Designing a minibinder for a PadR-family protein

The target is the transcription regulator PadR N-terminal domain-containing protein from Erythrobacteraceae.

Target sequence: MPSPLTHHESHILAIIRKWQPVTAYFVRKAIPRSLATTFSDSPGSIYPAIERLKKRELIDTEPGPENARKSELLSCTAQGEEAAQTWITTIVHSDLLPEDPWRTRVLLSEGLTLHDRRLWLLAMRSAVAVELDRILARIEIATDRFELDALENARLTSDARTIWIDRLIARTLTDEPNQNPDKP

Starting binder: PKNPYELLQIYIDGKYDELEAELAKFSKDEIGQLQYFFRVLADADDGPEEDRRASAGTLNFTKEYAAAQ

Modelled complex:
């Protein structure tokens, strides 16, 4: 029994399945748009993963056209189709609470002064607002219906982060027990 | 039905009547997926400018076709 596909390999395989026939270059440029967690889209990451998928007989190749710089075209085999579908539909426990680095950093933030905490939270609030604008812009130009479904999750997640950060900011405004004595 | 690279080539060759005829073979959902495909390539800023321009042109043609339906 071959070893399980990594999450990165499965993501690449699913991209190929969705848009096949495609070049490896297309796969590399599609990864940032797939709204995935941070996976490398570098040539040093993507092309070896594609070679492993070929070796496992999950994708097939055919000669590529001139307008794709003669790069080979990738398509799923029957086993590749099945593996991609299994990955898409498998629910694993570790996916139930998606990682949020800010959640972790808040948990570990006890040592911040009130001043540094307020600056940090305001910076987070500003960053979330910028990202929400980017998500809304993508929604406005989106043309694939499954893209729209994925972007709806991204928008709602950003809304929730905004509410959460606003509550944390509000707590710093109503609680000043950390105000030091008048020592110059 | 032709794949997106074959559609791109028809646009590059300036065969716009042929491209419209090929697009008519696709469903509305498939047209949206083609637009996504061409946008991925049109937004790829590390490729040759001529390739980005061809992809952007094909994207715009496909968008105008879809709007006319």
């Amino acid at each position: 029994m071959p070893s399980p596909l990594t999450h990165h390999e499965s993501h690449i395989l699913a991209i190929i399945r969705k848009w096949q026939p495609v070049t490896a270059y297309f796969v590399r440029k599609a990864i940032p748009r797939s709204l995935a967690t941070t996976f490398s889209d570098s040539p040093g990451s993507i092309y070896p993963a594609i070679e492993r998928l070929k070796k496992r007989e999950l994708i097939d190749t055919e000669p590529g056209p001139e307008n794709a710089r003669k790069s080979e075209l990738l398509s799923c085999t029957a086993q590749g189709e099945e593996a991609a579908q299994t990955w898409i539909t498998t629910i694993v426990h570790s996916d139930l609470l998606p990682e949020d680095p800010w959640r972790t950093r808040v948990l570990l933030s006890e040592g911040l002064t009130l001043h540094d905490r307020r600056l940090w939270l305001l910076a987070m609030r500003s960053a979330v607002a910028v990202e929400l604008d980017r998500i809304l812009a993508r929604i406005e130009i989106a043309t694939d219906r499954f893209e729209l479904d994925a972007l709806e999750n991204a928008r709602l997640t950003s809304d929730a982060r905004t509410i959460w950060i606003d509550r944390l900011i509000a707590r710093t405004l109503t609680d000043e027990p950390n105000q030091n004595p008048d020592k110059p | 039905p032709k794949n997106p690279y074959e559609l791109l080539q028809i646009y590059i060759d300036g065969k716009y009547d042929e491209l419209e005829a090929e697009l008519a073979k696709f469903s509305k959902d498939e047209i949206g997926q083609l637009q996504y495909f061409f946008r991925v390539l049109a937004d790829a800023d590390d490729g040759p400018e001529e390739d980005r321009r061809a992809s952007a042109g094909t994207l715009n043609f496909t968008k105008e076709y879809a709007a006319a339906q």

All structures and changes in binding here are computed predictions, not measurements.

Q: What happens when the first step changes binder Tyr36 to Met and Ala44 to Glu?

A: The pair is expected to hurt, so the starting binder remains the parent sequence, the best design so far. In helix 3, Met36 still lies against target Trp19, Asp144 and Glu147, but loses the backbone hydrogen bond to Thr143. In the following loop, Glu44 gains a hydrogen bond to target Tyr25 but gives up alanine's contact with Lys29. Either substitution could be responsible.

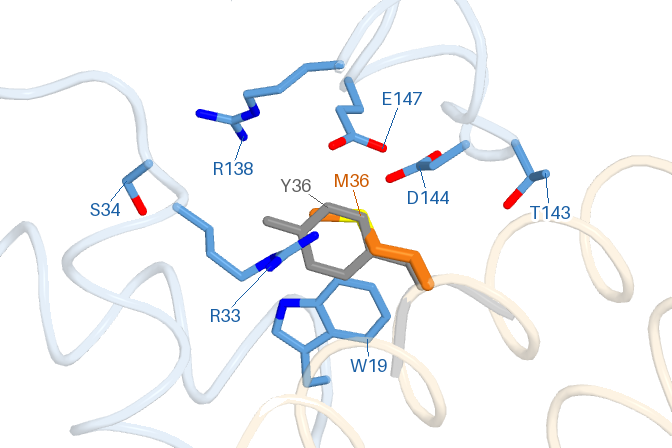
Tyr36 to Met, with the old side chain gray, the new one orange and target residues, including Trp19, Thr143, Asp144 and Glu147, blue. In every panel, a dashed line is a polar contact in that particular model; the text counts only contacts that most of the models share.

Q: How does binder Gln33 to Ser fare?

A: It brings a predicted gain and joins the parent sequence. This helix 3 glutamine rests against target Trp19 and hydrogen-bonds to the backbone of Lys18. Serine bonds directly to Trp19 instead, suggesting that a small polar group fits better beside that ring.

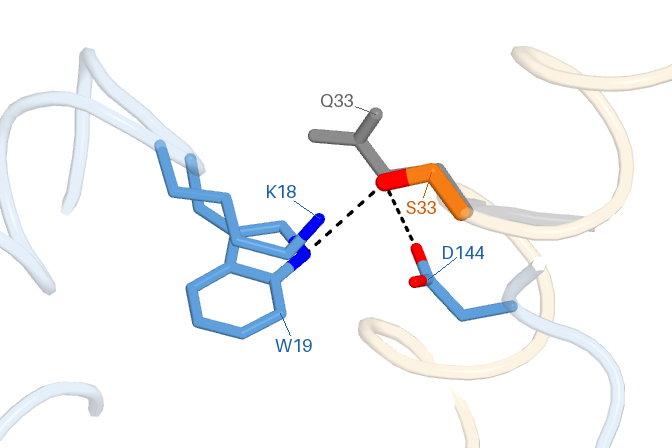
Gln33 to Ser, with target Lys18, Trp19 and Asp144.

Q: What about binder Tyr36 to Trp with Phe37 to Ile?

A: A large loss is predicted, and both are dropped. The original rings share target Trp19, with Phe37 also reaching Val22 and Phe26. The variant cannot be placed reliably on the target, so any blame on tryptophan's bulk or isoleucine's branching is conjecture.

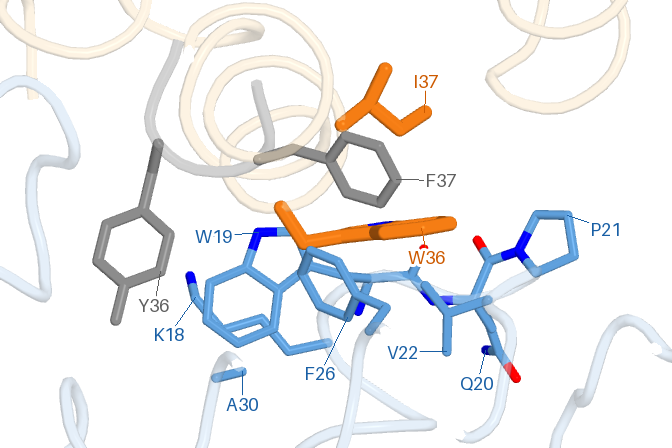
Tyr36 to Trp and Phe37 to Ile, laid onto the earlier design's pose, with target Trp19, Val22 and Phe26.

Q: What does binder Asn3 to Thr do?

A: Predicted binding is about the same, and Asn3 stays. Both side chains touch target Pro21 from the loop before helix 1. Binder Tyr5 stops packing against target Thr23, and binder Leu8 against target Asn67, at no apparent cost.

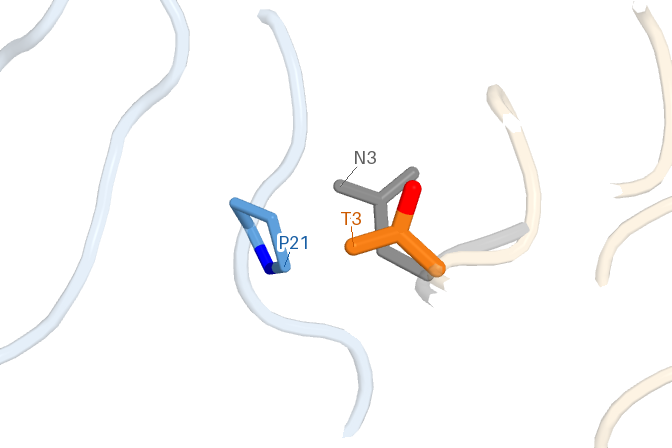
Asn3 to Thr, with target Pro21.

Q: This step combines binder Gln35 to Met, Phe38 to Tyr and Gly47 to Ala. What follows?

A: Together they are expected to help, and all enter the parent sequence. In helix 3, Met35 keeps glutamine's contact with target Thr143, perhaps suiting its methyl group better, while position 38 stays without a lasting target contact. Ala47, like the glycine, only grazes target Tyr25, but its loop neighbor Asp46 now packs against that ring. No single substitution can be credited.

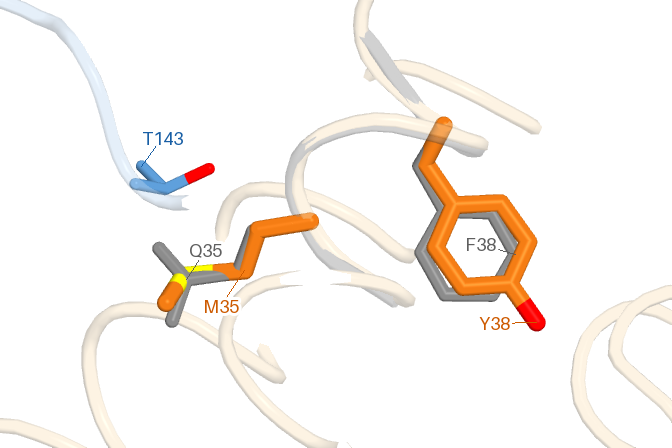
Gln35 to Met and Phe38 to Tyr, with target Thr143.

Q: How about binder Tyr5 to Met and Phe37 to Val?

A: These are expected to hurt badly and are discarded. From helix 1, Tyr5 lies against target Val22, Pro65, Ala68 and Leu73 and hydrogen-bonds to Thr23 and, through its backbone, Asn67. Methionine, with neither ring nor hydroxyl, keeps only Pro65. The shorter Val37 also misses Val22, so both substitutions plausibly leave this nonpolar patch underfilled.

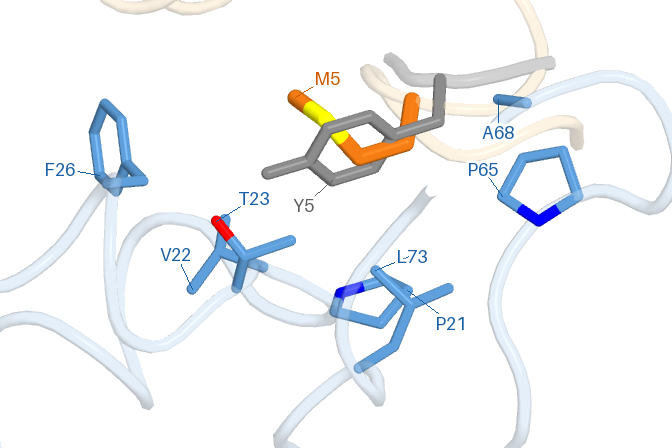
Tyr5 to Met, with target Val22, Thr23, Pro65, Ala68 and Leu73.

Q: What is the effect of binder Asn3 to Asp?

A: The result is a predicted loss, so the parent sequence stands. Aspartate still touches target Pro21, but hydrogen bonds vanish from binder Tyr5 to target Thr23 and from binder Tyr36 to the backbone of target Arg33. Since neutral threonine is tolerated, the negative charge may be the problem.

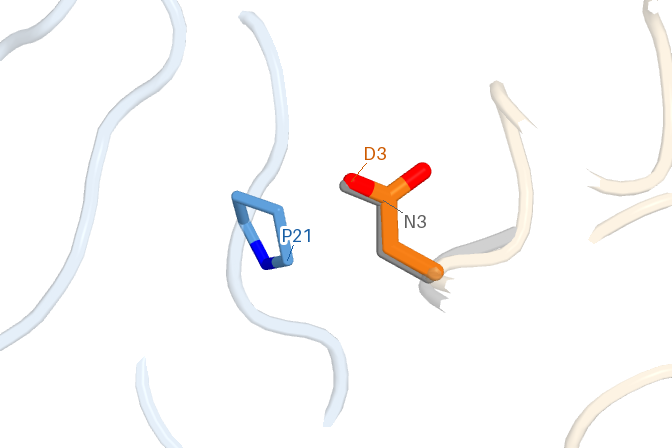
Asn3 to Asp, with target Pro21.

Q: What comes of binder Phe37 to Ile, Arg39 to Asp and Asp51 to Tyr?

A: Modelled binding falls sharply, and none is kept. Asp39 in helix 3 forms a salt bridge with target Arg33, which the arginine merely lay against. However, Ile37 loses target Val22, and Tyr51 in helix 4 gives up the salt bridge to target Arg69 and only brushes Asn67. These losses seem to outweigh the new charge pair.

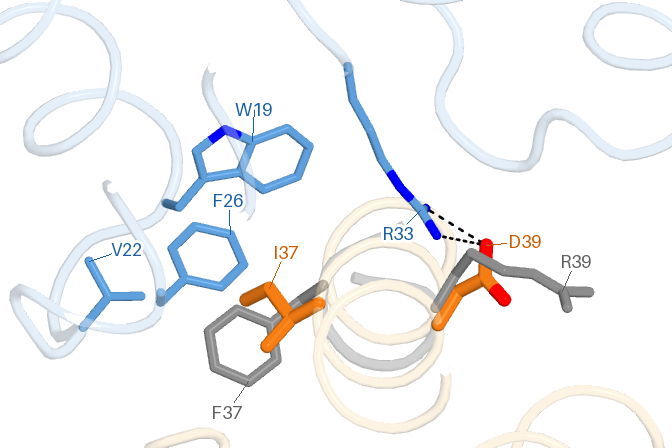
Phe37 to Ile and Arg39 to Asp, with target Trp19, Val22, Phe26 and Arg33.

Q: And binder Phe37 to Lys on its own?

A: It is expected to hurt greatly, so Phe37 stays. Lysine hydrogen-bonds to the backbone of target Trp19 and Pro21, but packs only against Phe26. Binder Tyr5 also loses its hold on target Val22 and Thr23. A flexible, charged chain is probably a poor replacement for a ring among these hydrophobic residues.

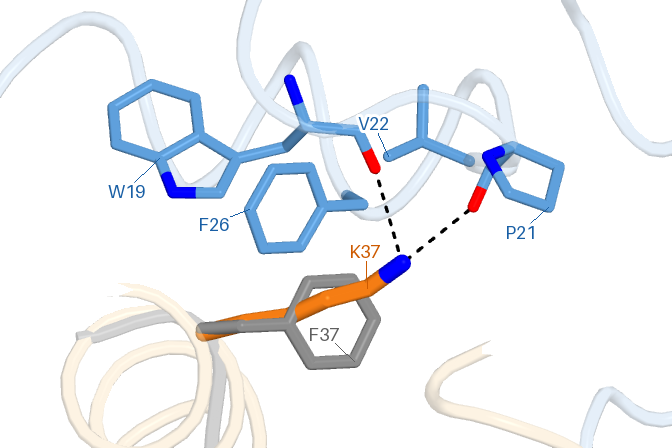
Phe37 to Lys, with target Trp19, Pro21, Val22 and Phe26.

Q: How does a step with binder Phe37 to Met and Ala47 to His turn out?

A: The prediction is a large loss, leaving the parent sequence unchanged. His47 makes fuller contact with target Tyr25, but Met37 loses Trp19, and binder Tyr5 and Leu8 let go of target Asn67. Histidine's share is unknown, yet the result suggests that position 37 needs the ring's shape as well as its hydrophobicity.

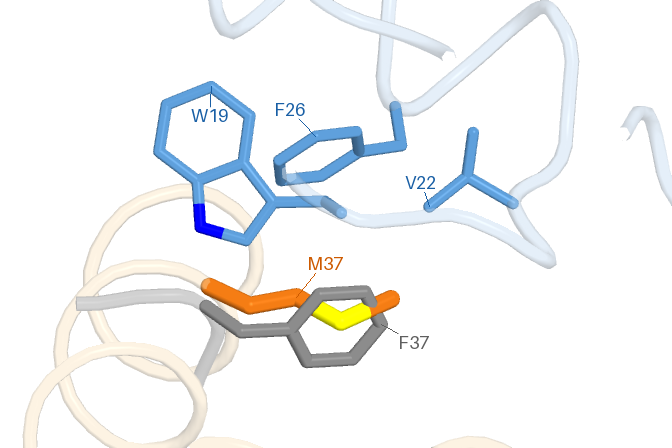
Phe37 to Met, with target Trp19, Val22 and Phe26.

Q: What if binder Gln9 goes to Asn and Val40 to Met?

A: A steep drop in binding is predicted, and neither is retained. The shorter Asn9 in helix 1 loses the hydrogen bond to target Asn67, and binder Tyr5 and Leu8 lose that residue too. In helix 3, Met40 touches the same target residues as valine: Phe26, Lys29, Ala30 and Arg33. The loosened grip on Asn67 may explain the loss, though either substitution could cause it.

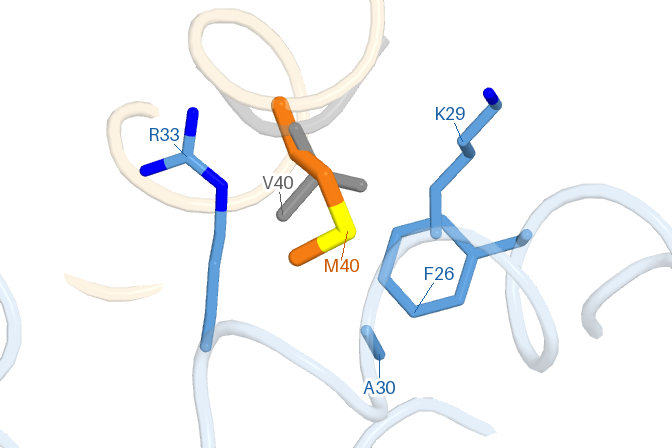
Val40 to Met, with target Phe26, Lys29, Ala30 and Arg33.

Q: What does binder Glu30 to Lys change?

A: It is expected to make little difference, and Glu30 stays. Neither side chain at this helix 3 position holds a contact with the target, which probably explains why reversing the charge is tolerated.

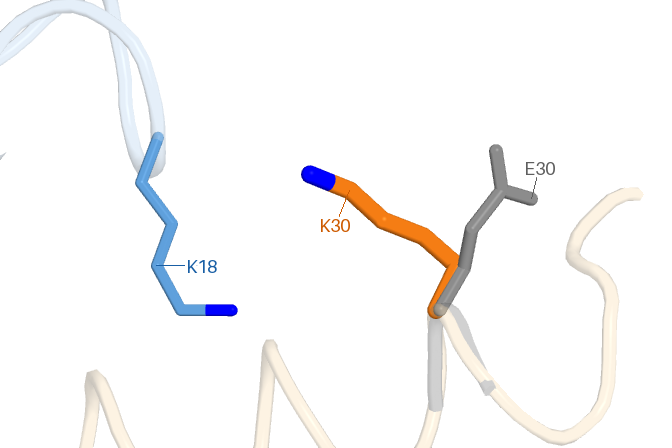
Glu30 to Lys, with target Lys18.

Q: What follows from binder Pro4 to Gln and Tyr65 to Trp?

A: The pair gives a predicted gain and passes into the parent sequence. In helix 1, where proline had no stable contact, Gln4 hydrogen-bonds to the backbone of target Trp19 and Pro21. Position 65 in helix 4 makes no lasting contact either way. Binder Arg39 gains a salt bridge to target Glu147 and a hydrogen bond to the backbone of Ile141, while binder Tyr5 loses a bond to target Thr23. Glutamine's amide is a plausible contributor, but it is not tested alone.

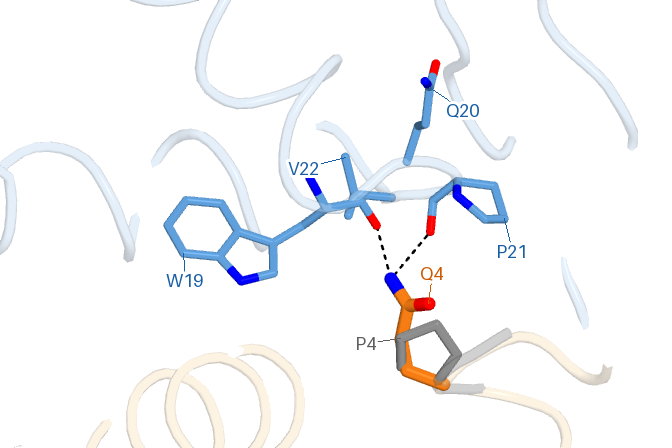
Pro4 to Gln, with target Trp19, Gln20, Pro21 and Val22.

Q: How do binder Asp46 to Asn and Pro48 to Ala fare?

A: They are expected to hurt severely and are set aside. Asp46 hydrogen-bonds to target Tyr25 and forms salt bridges with Arg28 and Lys29, whereas Pro48 only skims Arg69. No dependable binding geometry emerges for the variant. Neutral asparagine cannot form those bridges, and removing proline may also loosen the loop.

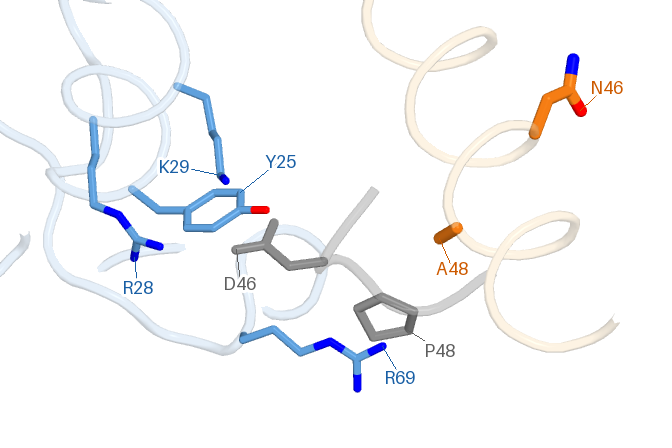
Asp46 to Asn and Pro48 to Ala, laid onto the earlier design's pose, with target Tyr25, Arg28, Lys29 and Arg69.

Q: What about binder Gly32 to Ala with Asp46 to Arg?

A: This step gives a large predicted loss and is not carried forward. The variant's position on the target is uncertain, so explanations are tentative. Arg46 would face the like charges of target Arg28 and Lys29. Alanine's methyl group might also crowd helix 3 where the Gly32 backbone hydrogen-bonds to target Thr143.

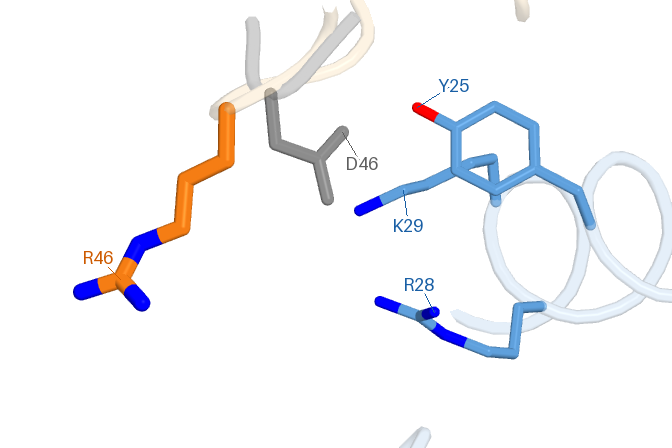
Asp46 to Arg, with target Tyr25, Arg28 and Lys29.

The best design carries Pro4 to Gln, Gln33 to Ser, Gln35 to Met, Phe38 to Tyr, Gly47 to Ala and Tyr65 to Trp. It is predicted to bind far better than the starting binder, with a confidently modelled interface.

Final binder: PKNQYELLQIYIDGKYDELEAELAKFSKDEIGSLMYFYRVLADADDAPEEDRRASAGTLNFTKEWAAAQ

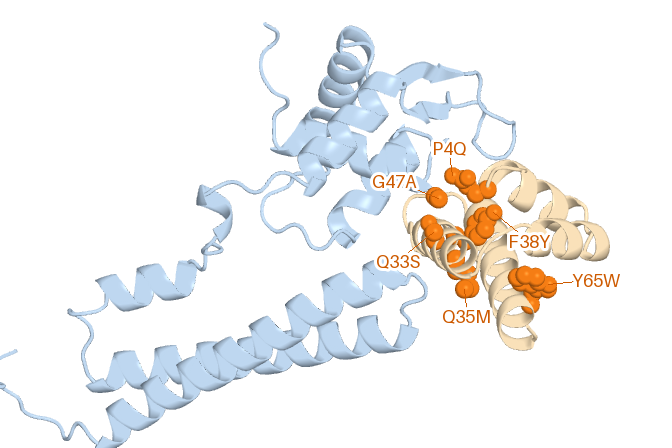
The whole final complex, with the target pale blue, the binder pale orange and side chains that differ from the start as orange spheres.

The predictions favor an aromatic core: binder Phe37 against target Trp19, Val22 and Phe26, flanked by binder Tyr5 and Tyr36. They also favor negative charge at binder positions 46 and 51, facing target Arg28, Lys29 and Arg69, and a small polar serine at binder position 33 beside target Trp19. Binder Gln4 and Gln9 supply hydrogen bonds, and Gly32, Met35, Val40 and Ala44 make close contact. Apart from Ser33 and Phe37, these preferences rest on combined substitutions. The predictions argue against replacing the Phe37 ring, removing the charge of Asp46 or putting aspartate at binder position 3.